Designing a minibinder for an outer membrane protein chaperone

The target is an outer membrane protein chaperone from Betaproteobacteria.

Target sequence: MKTIRKNLLVALVAVASTWACMAQAQDFKIGIVNTDRILRDSNVAKNAQAKLESEFLKREKDLNEAISAFKTAAEKFERDAPTLSEAQRLAKQKQLVDQDRDLKRRQREFQEDLGARKNEENQMLFEKAGRAVKQVAETEKYDLVLQDAAYFNAKHDITEKVIKVLNASVGK

Starting binder: MSQFQLTILDILMRLLRAVRRQGGGGDDDEERQALIDALESNQKELLQQMRQQENDDSEENRMRQRRQFREAVRRS

In silico complex, binder last:
């Protein structure tokens, strides 16, 4: 009786230990997100780009017209220069140099303003995309999400799921 | 490079050549040299702007964007 109970107790402990080991052997669920695809392919990103294009449309047109006018003025000077006095040539060259300086200032200001607006829109996109990543990770129980890997199986790629969640938030 | 910047660069190079061809002695040499200096400064600034625009697609910019994205996830 005691020998049989001792063997039964050892067997029960062995079985319980086996179940505890199996219960501790959990899958570690890893997701991979391609941030470049989110910035390129999401509707939020596309809408931000269209918004910026619309905001800067008139300024870009005005700058292009001014560049074309500068080109025309420079070409006219090249044709007329042989018939001008030295004083007239220097005056026209100074006018063209001043016009060029003004165009470069306007182009620099345009690029700086556009860059600042792009950064603002990217910040808002990253905030929305961050919430979308967290929602996907929590809903589907990912333990870790990475931005980069030398190799991963496509089953770990959550980029499309994140884009879908992000696109569903349009208008919020 | 944008076509606008290439057009401006071509015009600046042609103007610079035209100003240099008017070489000669006299009081106008100081004014001519000032125009040359202005044109060269404008050319250098344009080339710097073109280099900065190429950095938008650089690996450094992509790594910066990945860091910003990671920080946004943490704040969420």
């Amino acid at each position: 009786m005691k020998t049989i109970r001792k063997n039964l107790l050892v067997a029960l402990v062995a079985v319980a230990s086996t179940w505890a080991c199996m219960a501790q052997a959990q899958d570690f669920k890893i997701g991979i997100v391609n941030t470049d695809r989110i910035l390129r392919d999401s509707n939020v990103a596309k809408n931000a780009q269209a918004k910026l294009e619309s905001e800067f449309l008139k300024r870009e047109k005005d700058l292009n017209e001014a560049i074309s006018a500068f080109k025309t003025a420079a070409e006219k000077f090249e044709r007329d220069a042989p018939t001008l006095s030295e004083a007239q040539r220097l005056a026209k060259q100074k006018q063209l140099v001043d016009q060029d300086r003004d165009l470069k200032r306007r182009q620099r200001e345009f690029q700086e303003d556009l860059g600042a607006r792009k950064n603002e829109e990217n910040q808002m996109l990253f905030e929305k995309a961050g919430r979308a990543v967290k929602q996907v990770a929590e809903t589907e129980k990912y333990d870790l999400v990475l931005q980069d890997a030398a190799y991963f199986n496509a089953k770990h790629d959550i980029t499309e799921k994140v884009i879908k969640v992000l696109n569903a938030s349009v208008g919020k | 490079m944008s076509q606008f910047q290439l057009t401006i660069l071509d015009i600046l190079m042609r103007l610079l050549r035209a100003v240099r061809r008017q070489g000669g002695g006299g009081d106008d040499d100081e004014e001519r040299q000032a125009l040359i200096d202005a044109l060269e400064s404008n050319q250098k600034e344009l080339l710097q702007q073109m280099r900065q625009q190429e950095n938008d697609d650089s690996e450094e910019n992509r790594m910066r964007q990945r860091r910003q994205f990671r920080e946004a996830v943490r704040r969420s």

All structures and binding effects described here are predicted by computer, not measured.

1. Q: How does the F69M mutant bind compared with the template, the best design so far? A: It is predicted to bind much as the template does. In binder helix 3, Phe69 nestles among the target's Thr35, Ile38, Phe126, Ala129, Val133 and Gln147. Methionine, also hydrophobic, reaches all but Val133, which may explain the tolerance, although the binder's Arg66, Arg70 and Ser76 lose polar contacts. The starting design remains the template.

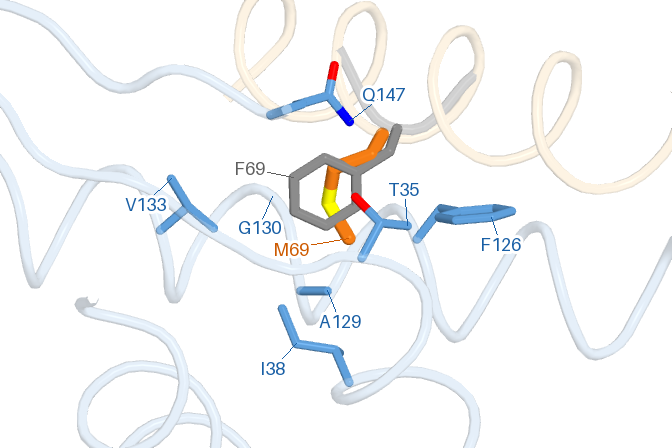
F69M near target Ile38, Phe126 and Val133, with the old side chain gray, the new one orange and target residues blue. Here and below, any dashes link polar atoms that lie close in one sampled model; the description keeps to bonds found in a majority of the models.

2. Q: Does I8R undermine what the template already does well? A: No, it builds on it, with a large predicted gain. Ile8, in binder helix 1, lies against target Ile67. Arginine instead forms a salt bridge with target Asp100 and rests along target Lys104, while binder Thr7 takes up the Ile67 contact. Pairing with the acid while a neighbor covers the hydrophobic site probably explains the gain. I8R joins the template.

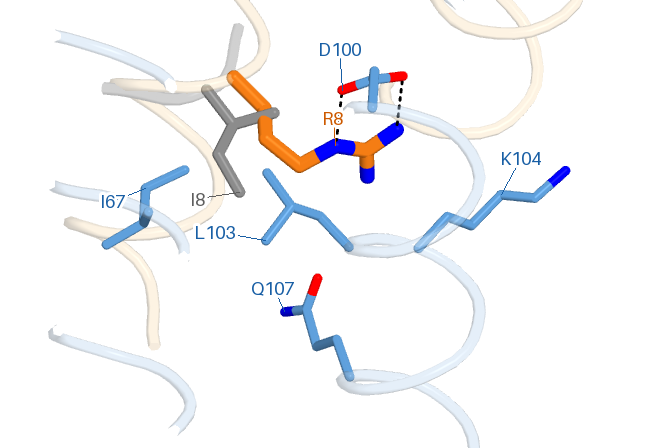
I8R with target Ile67, Asp100, Leu103, Lys104 and Gln107.

3. Q: Is binding lost with Q65F? A: No, the prediction is that it is preserved. Gln65, in binder helix 3, touches the target's Leu39 and Phe126, and phenylalanine meets the same residues. An aromatic ring should suit these hydrophobic partners, but it finds no new ones and brings no clear benefit. The template keeps Gln65.

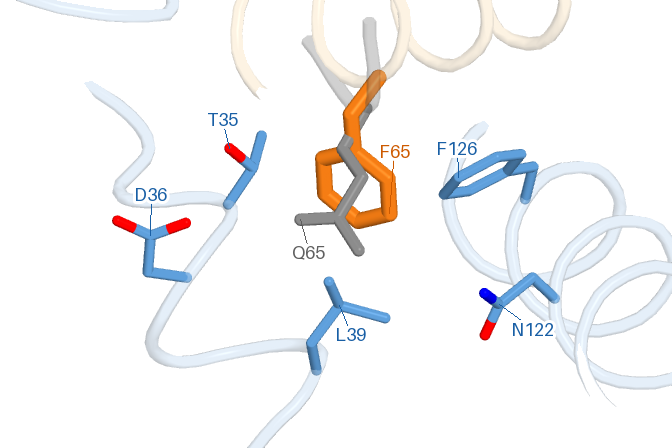
Q65F with target Thr35, Asp36, Leu39, Asn122 and Phe126.

4. Q: If the template acquires D27S, which way would binding move? A: Probably nowhere; predicted binding stays flat. Position 27 lies in the loop between binder helices 1 and 2, where neither aspartate nor serine keeps a lasting hold on the target. The negative charge thus seems to matter little, and the mutation is not carried forward.

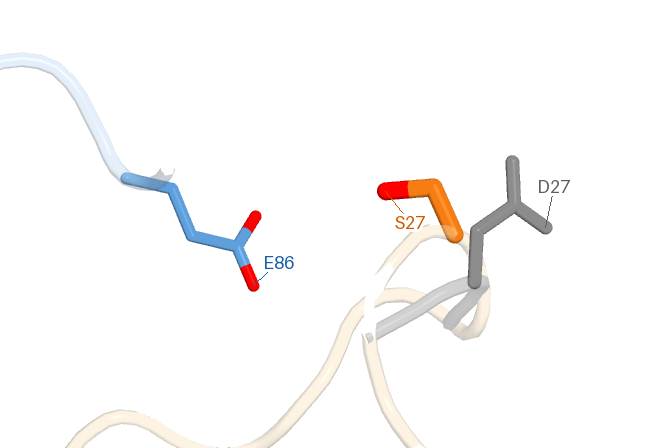
D27S with target Glu86.

5. Q: How does the Q68V mutant compare with the template? A: Its computed binding is essentially unchanged. In binder helix 3, Gln68 leans on target Phe126, as does the smaller, nonpolar valine, and binder Phe69 picks up target Gln147. Touching the Phe126 ring apparently does not require glutamine's amide. The template stays as it is.

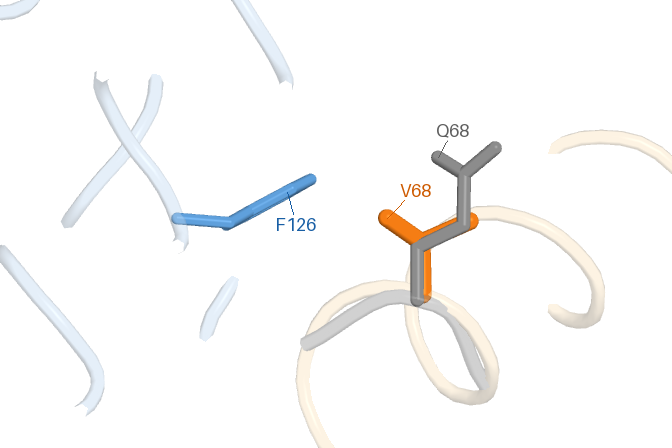
Q68V with target Phe126.

6. Q: Does F69M undermine the template now that it carries Arg8? A: No, it keeps pace in the prediction. Methionine again retains the target's Thr35, Ile38, Phe126 and Ala129 but misses Val133. Binder Arg62 gains a contact with target Asp36, while binder Ser76 loosens its hold on target Arg131 and Lys134. A flexible hydrophobic chain seems an adequate substitute for the ring in both backgrounds, but no better, so Phe69 stays.

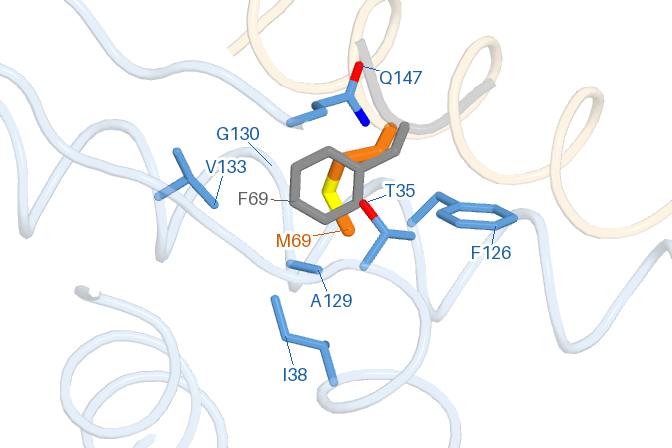
F69M with target Thr35, Ile38, Phe126, Ala129, Val133 and Gln147.

7. Q: Is binding lost with L15W? A: Yes, predicted binding declines sharply. Leu15, in binder helix 1, sits against the target's Phe77 and Leu96. Tryptophan keeps Leu96, trades Phe77 for target Phe70, Ala74 and Val97, and hydrogen-bonds to target Glu78, but binder Val19 loses target Gln93. The bulky ring may disturb how the helix is seated, which would make its extra contacts a poor guide to fit. Leu15 is retained.

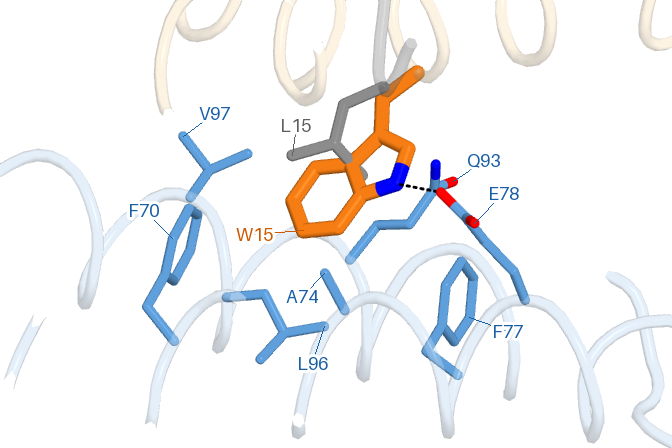
L15W among target Phe70, Ala74, Phe77, Glu78, Leu96 and Val97.

8. Q: Suppose the template takes on Q68I: where would binding go? A: It is expected to stay level. Isoleucine rests against target Phe126, just as glutamine and valine do at this helix 3 position. With polar and nonpolar side chains faring alike, the contact appears undemanding, and extra hydrophobicity earns nothing. Gln68 remains.

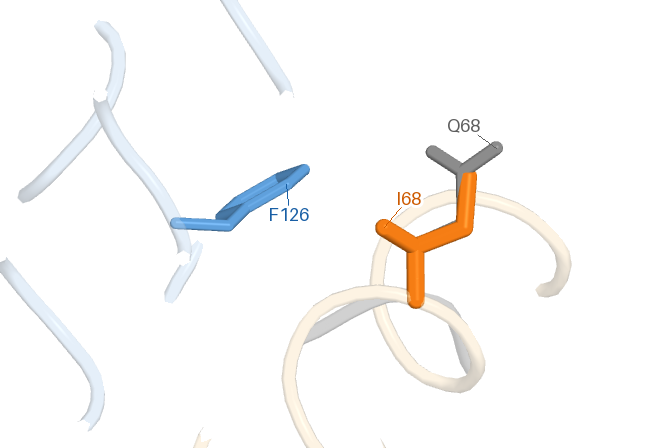
Q68I with target Phe126.

9. Q: How does the Q49S mutant bind relative to the template? A: The two are predicted to bind comparably. Gln49, in binder helix 2, only grazes target Gln107, and the shorter serine falls out of reach. The binder's Phe69 and Arg70 gain contact with target Gln147. So faint a touch at position 49 presumably contributes little. The mutation is left out.

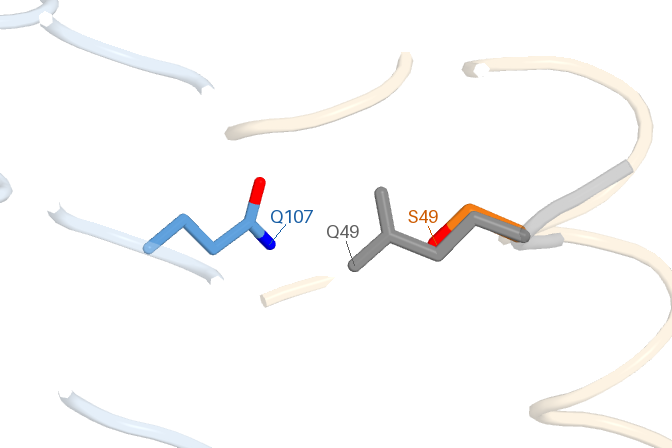
Q49S with target Gln107.

10. Q: Does R62K weaken the template's hold on the target? A: No, the modelled mutant holds its own. Arg62, in binder helix 3, just brushes target Asp36, and lysine does likewise. Either positive side chain could in principle pair with the acid, but neither forms a salt bridge here, so there seems little at stake. The template is unchanged.

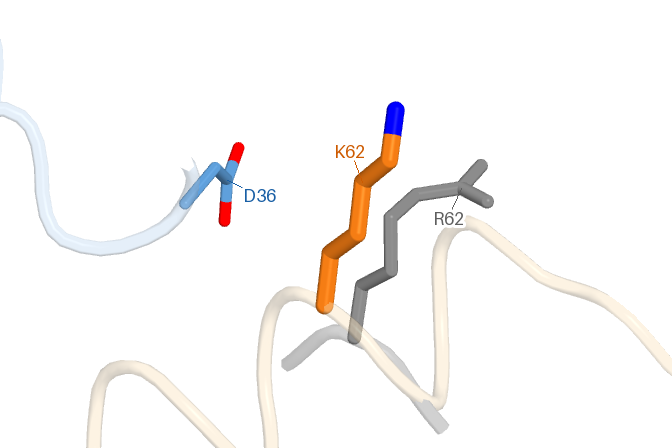
R62K with target Asp36.

11. Q: Is binding lost with R66Q? A: No, computed binding is maintained. In this template, Arg66 of binder helix 3 is linked to target Gln147 by a backbone hydrogen bond, which persists with glutamine. Binder Arg70 also settles against Gln147. A bond involving the backbone can survive a side-chain swap, which probably makes the charge dispensable. With nothing gained, Arg66 stays.

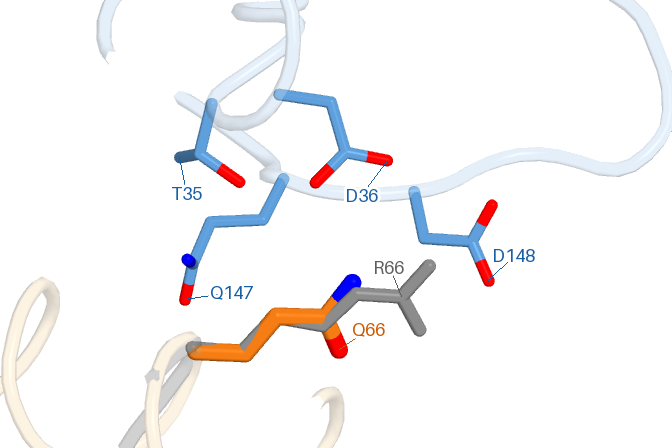
R66Q with target Thr35, Asp36, Gln147 and Asp148.

12. Q: Were the template to gain R70Y, which direction would binding take? A: Most likely neither, according to the prediction. Arg70, in binder helix 3, hydrogen-bonds to Gln147 in a target loop. Tyrosine merely skims that residue, while binder Arg66 comes to rest against it. The lost bond may be worth little, since water can satisfy exposed polar groups. The mutation is not adopted.

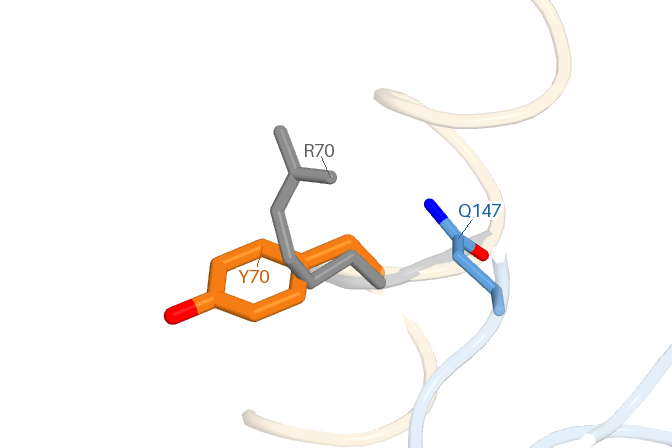
R70Y with target Gln147.

13. Q: How does the L15E mutant bind next to the template? A: It is predicted to bind more weakly. Glutamate keeps leucine's contacts with the target's Phe77 and Leu96 and adds a hydrogen bond to target Gln93. However, it brings a negative charge into hydrophobic surroundings, close to the like-charged target Glu78. Together with L15W, this suggests that the site needs a side chain both nonpolar and moderate in size. Leu15 stays.

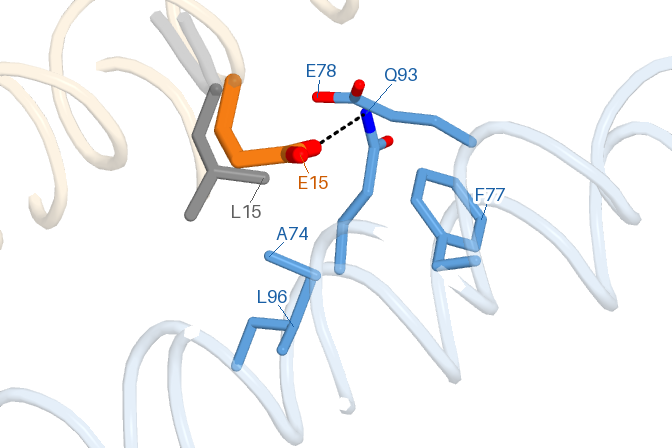
L15E among target Ala74, Phe77, Glu78, Gln93 and Leu96.

14. Q: Does R32F undermine the template's strengths? A: Yes, and the predicted loss is large. Arg32, in binder helix 2, forms a salt bridge with target Glu86, whereas phenylalanine finds no stable partner. Contacts also shift elsewhere: binder Leu35 loses target Gln93, binder Arg8 sits near the like charge of target Lys104, and binder Arg14 pairs with target Glu75. The broken bridge and the wider rearrangement may both contribute. The template keeps Arg32.

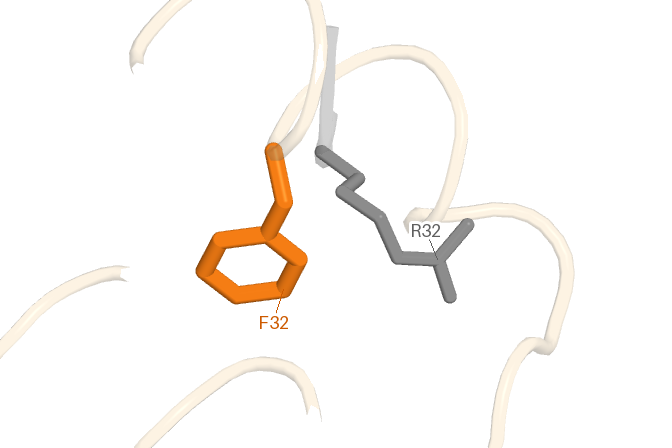
R32F, with the old binder laid onto the new pose and no target residue close enough to be drawn.

15. Q: Is binding lost with L12K? A: Yes, it falls steeply in the prediction. Leu12, in binder helix 1, lies against target Asp100. Lysine keeps that contact and adds a salt bridge, but binder Asn42 loses its hydrogen bond to Asp100. The contacts alone hardly explain so large a drop. Possibly lysine crowds an acid already served by binder Arg8, or is costly to bury where leucine fits. Leu12 is kept.

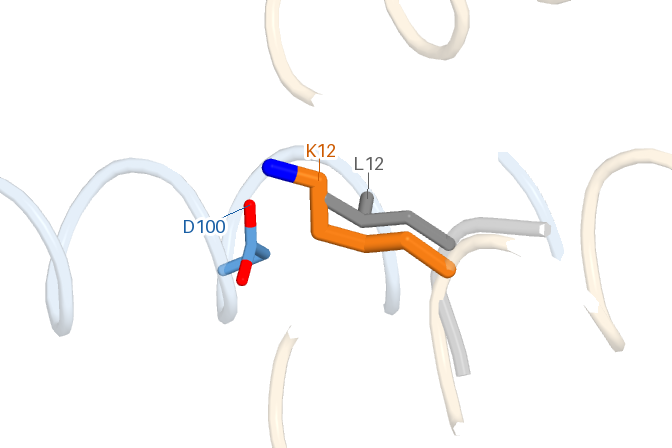
L12K with target Asp100.

16. Q: If the template picks up R62N, which way would binding move? A: It would probably hold steady, the computation suggests. The shorter, neutral asparagine gives up arginine's glancing contact with target Asp36. As with lysine, the result implies that this helix 3 position adds little to the interface, charged or not. Arg62 remains.

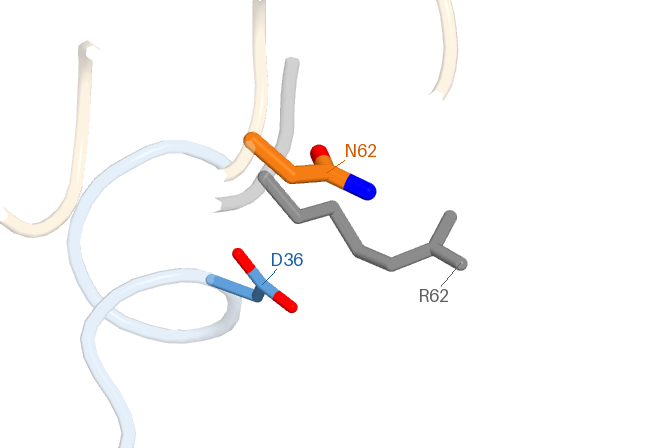
R62N with target Asp36.

17. Q: How does the V19F mutant bind compared with the template? A: It is predicted to bind more tightly. Val19, in binder helix 1, reaches only target Gln93. Phenylalanine keeps that contact and extends to the target's Phe77, Leu96 and Val97, probably filling hydrophobic space that valine leaves open. Nearby, binder Leu15 gains target Phe70 and binder Arg14 pairs with target Glu75, although the binder's Thr7 and Ile11 lose some contact. V19F joins the template.

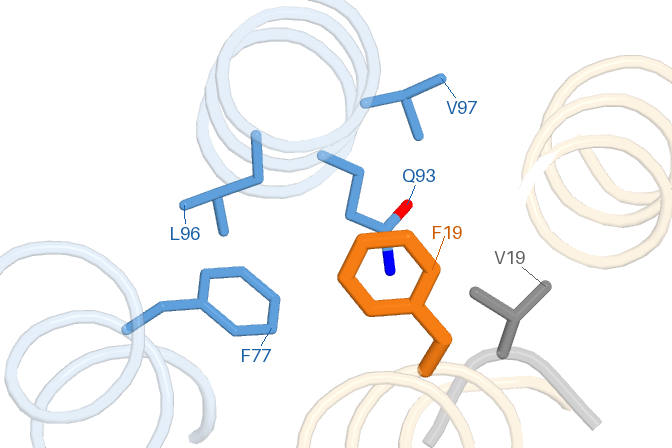
V19F among target Phe77, Gln93, Leu96 and Val97.

The best design overall carries I8R and V19F. It is predicted to bind far better than the starting design, with a confidently modelled interface.

Final binder: MSQFQLTRLDILMRLLRAFRRQGGGGDDDEERQALIDALESNQKELLQQMRQQENDDSEENRMRQRRQFREAVRRS

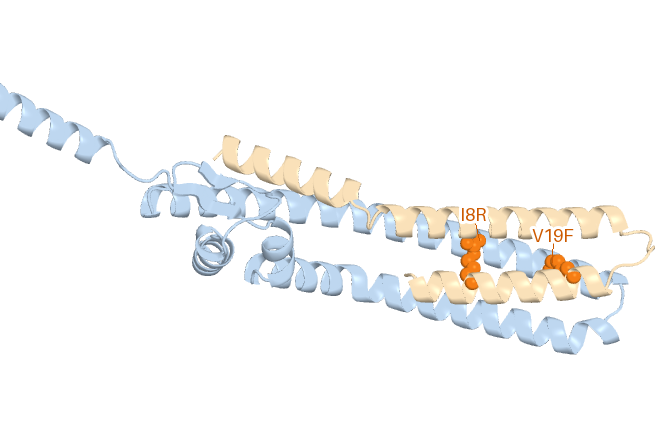
The whole final complex, with the target pale blue, the binder pale orange and the side chains that differ from the start as orange spheres.

What does this target want from a binder? The predictions favor a helix 1 that matches both its charges and its hydrophobic surface: arginine at position 8 to pair with target Asp100, leucine at 12 beside it, a medium-sized nonpolar residue at 15, and an aromatic ring at 19 against the target's Phe77, Leu96 and Val97. In helix 2 they favor arginine over phenylalanine at 32, though in the final model it touches target Gln93 instead of bridging to Glu86.

Binder helix 3 covers a second hydrophobic patch around the target's Ile38, Phe126 and Val133, where either phenylalanine or methionine serves at position 69. Binder positions 27, 49, 62, 65, 66, 68 and 70 accept the substitutions tried without predicted benefit. The predictions argue against tryptophan or glutamate at 15, lysine at 12 and phenylalanine at 32. Each of those mutants gains a hydrogen bond or salt bridge somewhere, so a new polar contact is best judged together with what it displaces.